# Reshaping a nanobody against ferredoxin:thioredoxin reductase

The target is a bacterial ferredoxin:thioredoxin reductase.

Target sequence: MPSEKSLELIRKYVDKYLGKTGTFTHPEPEVTEAVVQGLAAHVDTLGKPLCPCRFYPDKQEEITRRTWICPCDDMQQYKYCHCMLFVSEGGLPITEYLPEDHDGRQSYGDVADPSPDKAPRCKRGK

Starting nanobody, numbered sequentially along the chain: QVQLQESGGGLVQAGGSLRLSCAASGRTFIIFPMGWFRKAPGKEREFVAAISLFGDTIYYADSVKGRFAFSRDNAKNTVYLQMNSLKPEDTAVYYCVAMKDFGLDPLEPSSYNYWGQGTQVTVSS

A model of the two together, with the target as the first chain:
């Protein structure tokens, strides 16, 4: 079980980031809870909220980079969440900002951003 | 509650190919890591392959590496195991599996909470 302190930290972070991005949690609450538990467990064991939805050869090596530290690079750059933690209202990841050949478009099709006024895309190119 | 249904099994000659499919159903369209295990008569269940949620991390057992290809289509809640260059040793019941929790060892059967009913693959010489 992840510590209560890390669970509280992750839940507060998720709530704030939903507001910041205008995204939703998954319509099935057990999906969100599993991801929150995984993030909190990684905070406890690694000191950072490494994405729990990927297999890593070496988690200690991975946390030296920011690629998969939640919110991961794809979420920041494209508003696309691999874990379905931050999704459109219907529960699919936003794919609108993904490059045409990105696997997310192949997996989910074209999924519009419900809150385009809250897209942080302009800062990705700097 | 997740239910997994395998299909695509059957009888094939050695050197042939089969494509297994596994569809997830129930209230939750599953976005969990998934895998395949197999059980041949007189043997323990054997790890075949595991795929991460977005498909960029895929593990294969050494006995199938290079011959089997695992993929997922999250929009259809379906995973596929393309089996090429089949051998009589590949004869088994193949089980589709899914994890409930993240960060578990994909090679361990105990990491998987959801198991399909299995589909028979028989490879004749």
């Amino acid at each position: 079980m992840p510590s209560e302190k890390s669970l509280e930290l992750i839940r507060k972070y998720v709530d704030k980031y939903l507001g910041k991005t205008g995204t939703f949690t998954h319509p099935e609450p057990e999906v969100t809870e599993a991801v929150v538990q995984g993030l909190a467990a990684h905070v406890d064991t690694l000191g950072k909220p490494l994405c729990p939805c990927r297999f890593y050869p070496d988690k200690q090596e991975e946390i030296t980079r920011r690629t998969w530290i939640c919110p991961c690079d794809d979420m920041q750059q494209y508003k696309y969440c691999h874990c379905m933690l931050f999704v459109s209202e219907g529960g699919l990841p936003i794919t609108e900002y993904l490059p045409e050949d990105h696997d997310g478009r192949q997996s989910y099709g074209d999924v519009a951003d419900p809150s385009p006024d809250k897209a942080p895309r302009c800062k990705r190119g700097k | 509650q997740v239910q997994l249904q395998e299909s695509g099994g059957g009888l094939v000659q050695a050197g042939g190919s089969l494509r297994l499919s596994c569809a997830a159903s129930g209230r939750t369209f599953i976005i969990f890591p998934m895998g395949w295990f197999r059980k041949a008569p007189g043997k323990e269940r054997e790890f075949v392959a595991a795929i991460s949620l977005f498909g960029d991390t895929i593990y294969y057992a050494d006995s199938v590496k290079g011959r089997f290809a695992f993929s997922r289509d999250n929009a259809k809640n379906t995973v596929y195991l393309q089996m090429n260059s089949l051998k009589p040793e590949d004869t088994a019941v193949y089980y589709c599996v899914a994890m409930k929790d993240f960060g578990l060892d994909p090679l361990e059967p105990s990491s998987y909470n959801y198991w399909g009913q299995g589909t028979q693959v028989t490879v004749s010489s």

All structures and binding outcomes here are computed predictions, not laboratory measurements.

## Around target F55 and its loop

The first trial, P33V in the binder's CDR1, is expected to help. Proline and valine both rest against the ring of target F55, so the partner stays the same. Elsewhere, binder F54 reaches target C53, while binder M99 leaves target F55. Valine may fit the ring better, or its freer backbone may let the loop settle. This design becomes the parent sequence, the best so far and the base for further mutations.

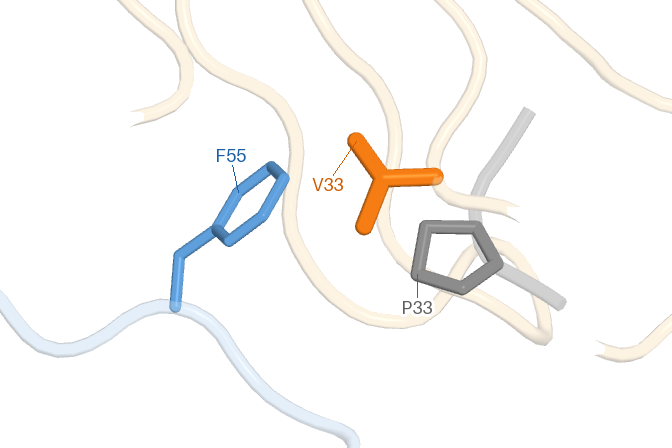
P33V beside target F55, with the old side chain in gray, the new one in orange and the target in blue. Throughout, dashed lines are the polar contacts of just the one model drawn; a bond that most other predictions lack is treated as absent in the text.

D56I+F102L, in CDR2 and CDR3, is also expected to help. Binder D56 forms a salt bridge with target R54, which isoleucine trades for nonpolar contact with target C53, R54 and H82. Leucine at 102 touches target A34 and P52, as phenylalanine does. Hydrogen bonds appear between binder S52 and the backbone of target C53, and between the backbone of binder G103 and target K59, although binder F54 loses contacts. Neither mutation can be credited alone, and both join the parent sequence.

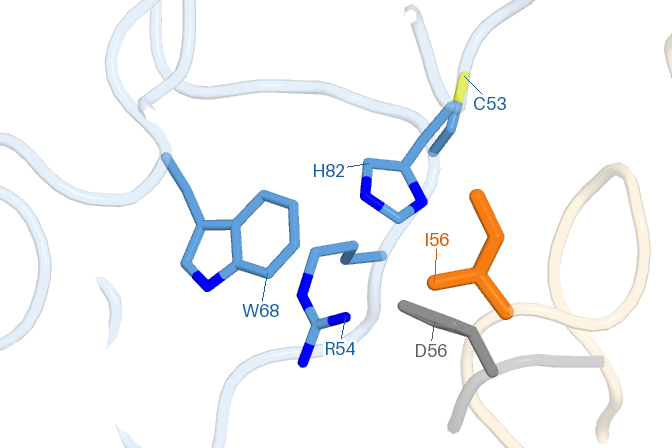
D56I among target C53, R54, W68 and H82.

Little change is expected from Y59S+P106K. Both binder positions, in CDR2 and CDR3, still touch target F55, but serine lacks the tyrosine's hydrogen bond to the backbone of target Y56. A salt bridge between binder R27 and target E28 also disappears. Neither interaction seems essential, and the parent sequence stands.

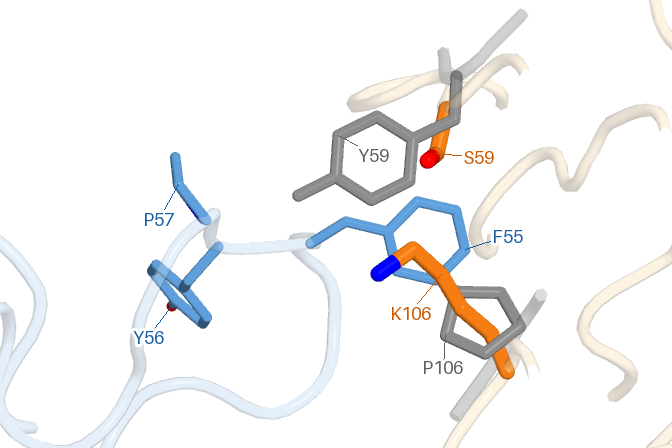
Y59S+P106K near target F55, Y56 and P57.

Y59H alone is likewise expected to be neutral. Histidine loses the same bond to target Y56 and only grazes target F55, while binder I31 gains contact with target E30. Position 59 appears tolerant, but with nothing gained, tyrosine stays.

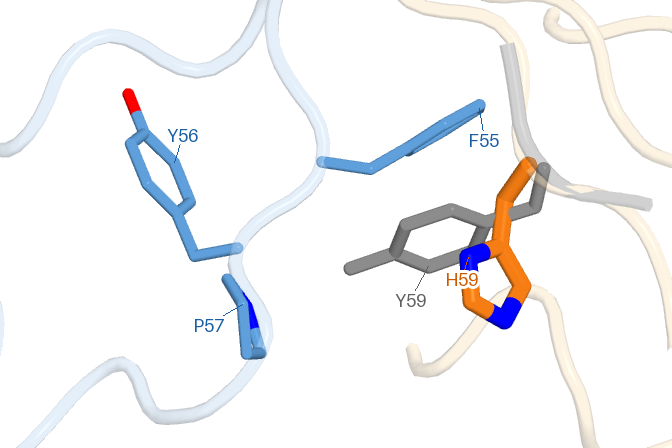
Y59H alongside target F55, Y56 and P57.

## Side chains facing target C53 and F55

In CDR2, L53I is expected to help. Both isomers lie against target C53, and the only other change is the loss of the salt bridge from binder R27 to target E28, so the contacts do not explain the gain. Branching closer to the backbone may suit the local shape. I53 is carried forward.

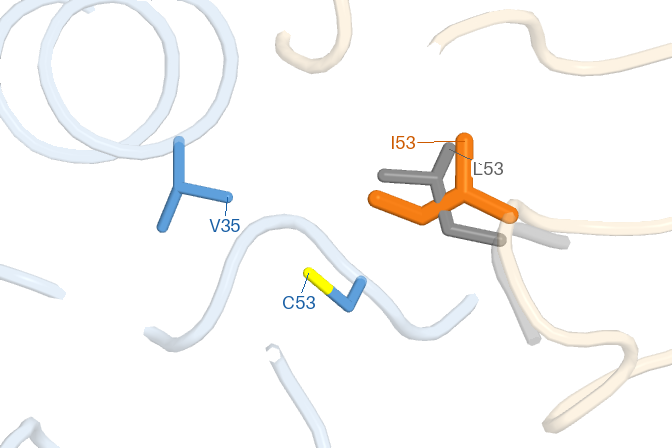
L53I with target V35 and C53.

Next door, S52E is expected to hurt badly. Serine donates a hydrogen bond to the backbone of target C53 and sits against target F55, whereas glutamate hardly engages this loop. Binder V33 and A50 also lose target F55, and binder I56 loses target C53 while picking up target S107. A longer, charged side chain probably cannot fit where the small hydroxyl does, so serine stays.

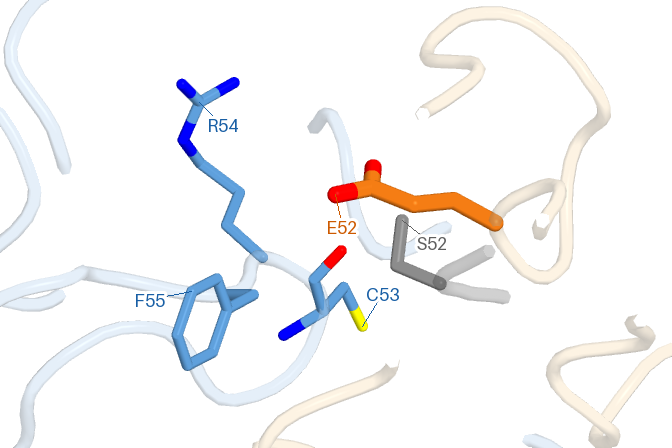
S52E next to target C53, R54 and F55.

Back in CDR1, V33L is expected to hurt a great deal. Leucine still meets target F55, but binder S52 loses its hydrogen bond and binder I56 pulls away from target C53 and R54. The extra length may push CDR2 out of place, which shows how a residue can keep its own contact while its neighbours lose theirs. Valine is retained.

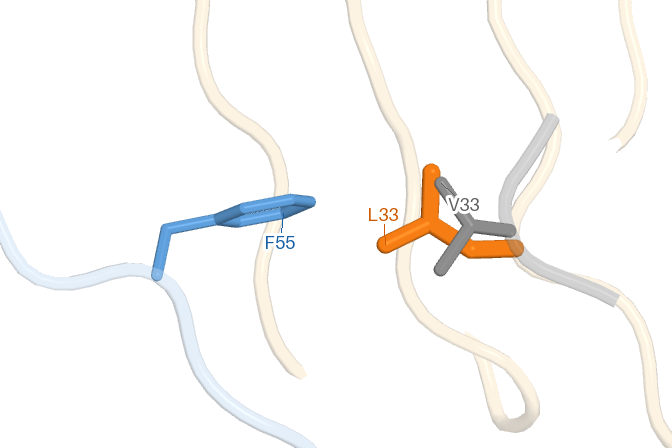
V33L and target F55.

## CDR1 at the target helix

I31N is expected to make little difference. Binder I31 lies along helical target residues E30, V31 and A34, and asparagine keeps E30 and V31. Binder F54 gains target V31, while binder T28 eases away from target E30. This site seems to accept a polar residue of similar size, but the parent sequence is unchanged.

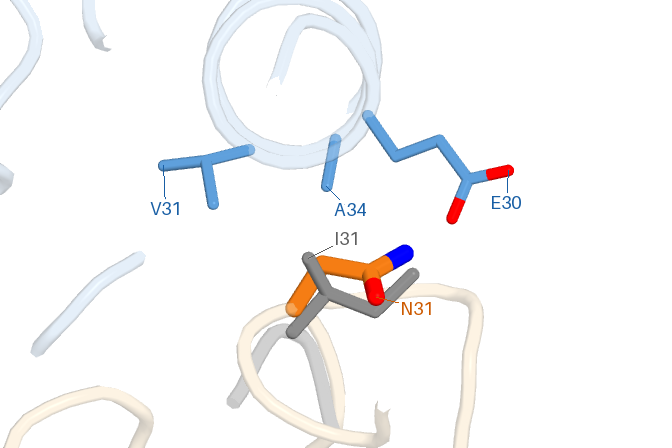
I31N by target E30, V31 and A34.

## Along target P52 to F55

With I53T, the expectation is that binding suffers. Threonine branches like isoleucine but is smaller and more polar, and it only brushes target C53, even as binder F54 moves onto that residue. Taken with the leucine comparison, this suggests that position 53 needs nonpolar bulk as well as a suitable shape. Isoleucine remains.

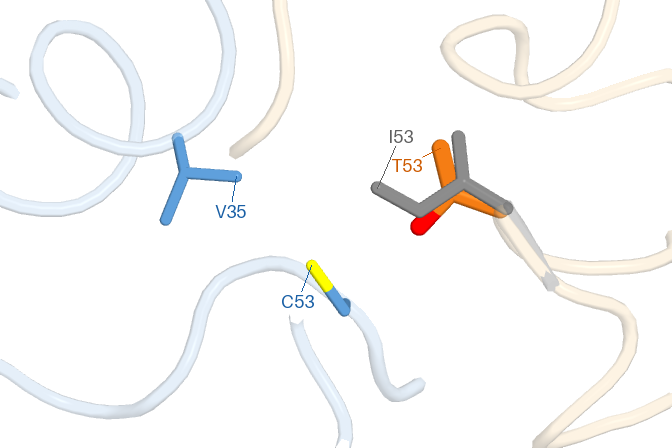
I53T near target V35 and C53.

I56L is expected neither to help nor to hurt. Leucine covers the same target residues, C53, R54 and H82, which suggests that branching matters less here than at binder position 53. The parent sequence keeps I56.

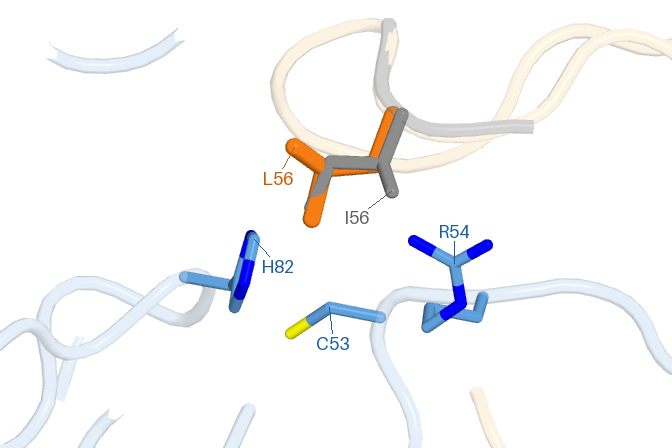
I56L with target C53, R54 and H82.

The pair V33Y+I56G is expected to hurt severely. Tyrosine reaches target P52, C53 and F55 and hydrogen bonds to the backbone of target P52 and R54. Glycine, with no side chain, makes no lasting contact. Binder I31 also loses target A34, and binder Y59 loses its bond to target Y56. Crowding at 33, a gap at 56 or both could outweigh the new bonds, and neither mutation is kept.

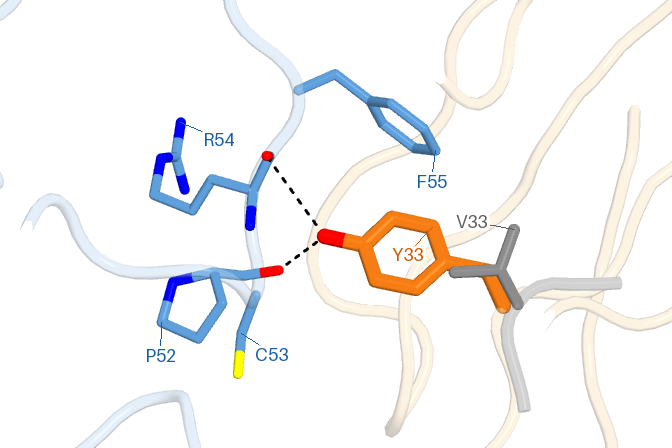
V33Y among target P52, C53, R54 and F55.

T57M, in CDR2, is expected to hurt. Methionine still touches target R54 and F55, but has no hydroxyl to reproduce threonine's hydrogen bond to the F55 backbone. Binder S52 loses its bond too, and binder I56 slips off target R54. Threonine probably helps hold CDR2 in register with this loop, and it stays.

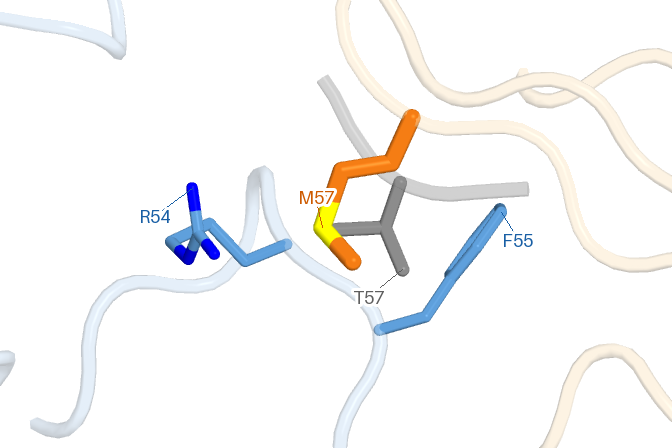
T57M beside target R54 and F55.

## The target helix and the neighbouring loop

Together, T28N+I51G are expected to hurt. In CDR1, asparagine preserves threonine's contact and hydrogen bond with target E30. In CDR2, position 51 only skims target F55 either way, so the contacts offer no clear explanation. Glycine might loosen the nanobody's own structure beneath CDR2, but this trial does not isolate it. Both mutations are dropped.

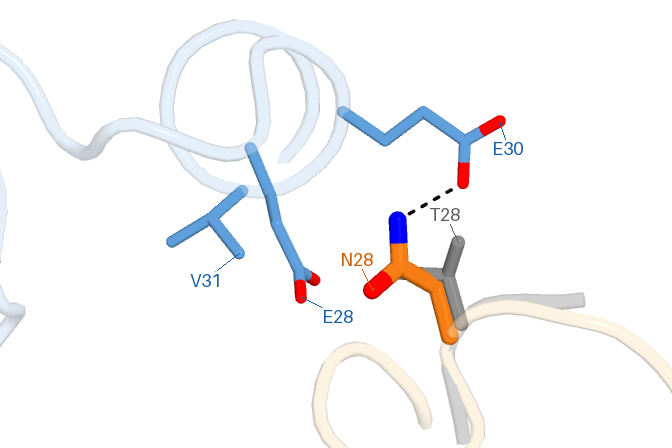
T28N near target E28, E30 and V31.

T57L+L102V is expected to hurt considerably. Leucine at 57 keeps target R54 but loses target F55, including the backbone hydrogen bond. The shorter valine at 102 keeps target P52 but no longer reaches A34. Binder S52 again loses its bond, and binder I56 loses target C53 and R54. The resemblance to T57M points toward position 57, though either mutation may contribute. The parent sequence stands.

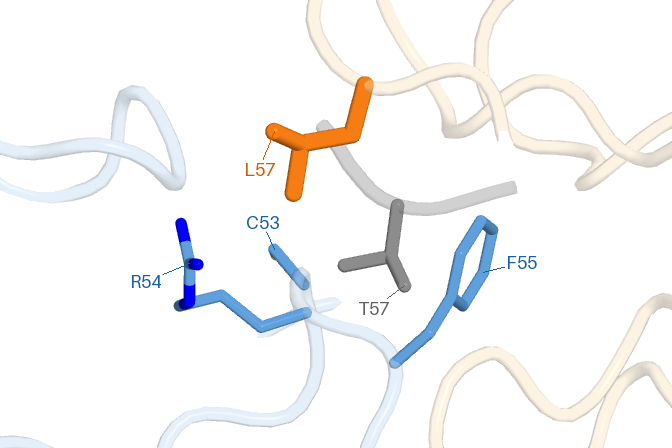
T57L alongside target C53, R54 and F55.

In CDR3, G103T+P109E is expected to help. Threonine retains the backbone hydrogen bond to target K59 and adds a side chain that nestles against helical target residues G38, A41 and H42. Position 109 has no stable target contact before or after. Binder F54 gains target V31 and C53, while binder T28 sits less closely against target E30. Filling space beside the helix's small residues is a plausible explanation, though an indirect effect of P109E cannot be excluded. Both mutations are kept.

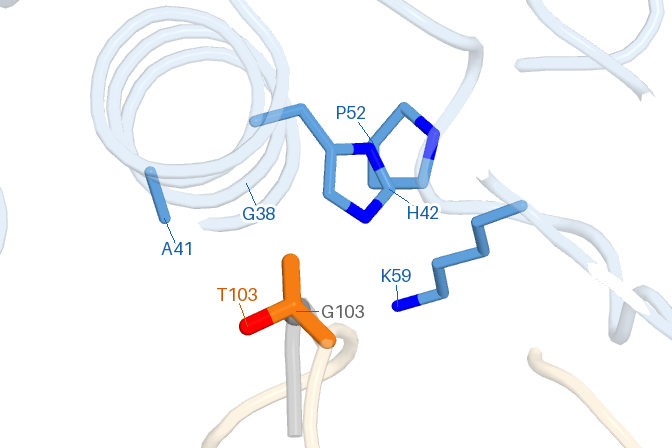
G103T among target G38, A41, H42, P52 and K59.

## The whole interface

The best design carries P33V+L53I+D56I+F102L+G103T+P109E. It is predicted to bind far better than the starting nanobody, and its interface is modelled with confidence.

Final sequence: QVQLQESGGGLVQAGGSLRLSCAASGRTFIIFVMGWFRKAPGKEREFVAAISIFGITIYYADSVKGRFAFSRDNAKNTVYLQMNSLKPEDTAVYYCVAMKDLTLDPLEESSYNYWGQGTQVTVSS

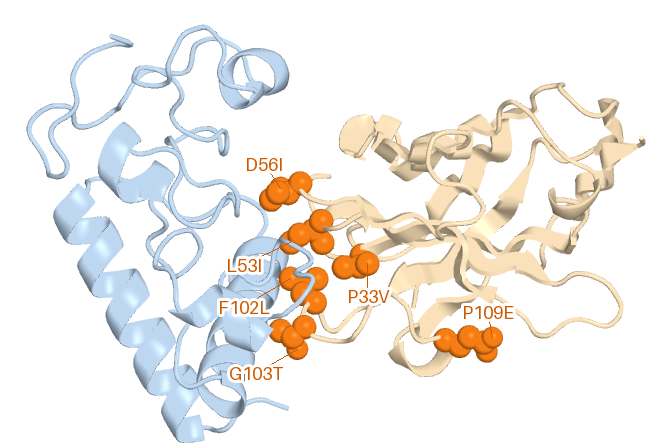
The final complex, with the target in pale blue, the binder in pale orange and side chains that differ from the start as orange spheres.

The predictions favor a binder that grips the target loop from P52 to F55. Small hydroxyl side chains at binder positions 52 and 57 bond to its backbone. Nonpolar residues surround them: a compact valine at 33, isoleucine at 53, and isoleucine or leucine at 56. Toward the helix, the favored design has leucine at 102 and threonine at 103, though each was tested only with another mutation. Binder positions 31, 59 and 106 tolerate the replacements tried.

The predictions argue against longer side chains at 33, 52 or 57, a smaller polar residue at 53 and, less certainly, glycine at 51 or 56. Above all, they favor protecting the hydrogen bond from binder S52 to the backbone of target C53, since every trial that breaks it is expected to hurt.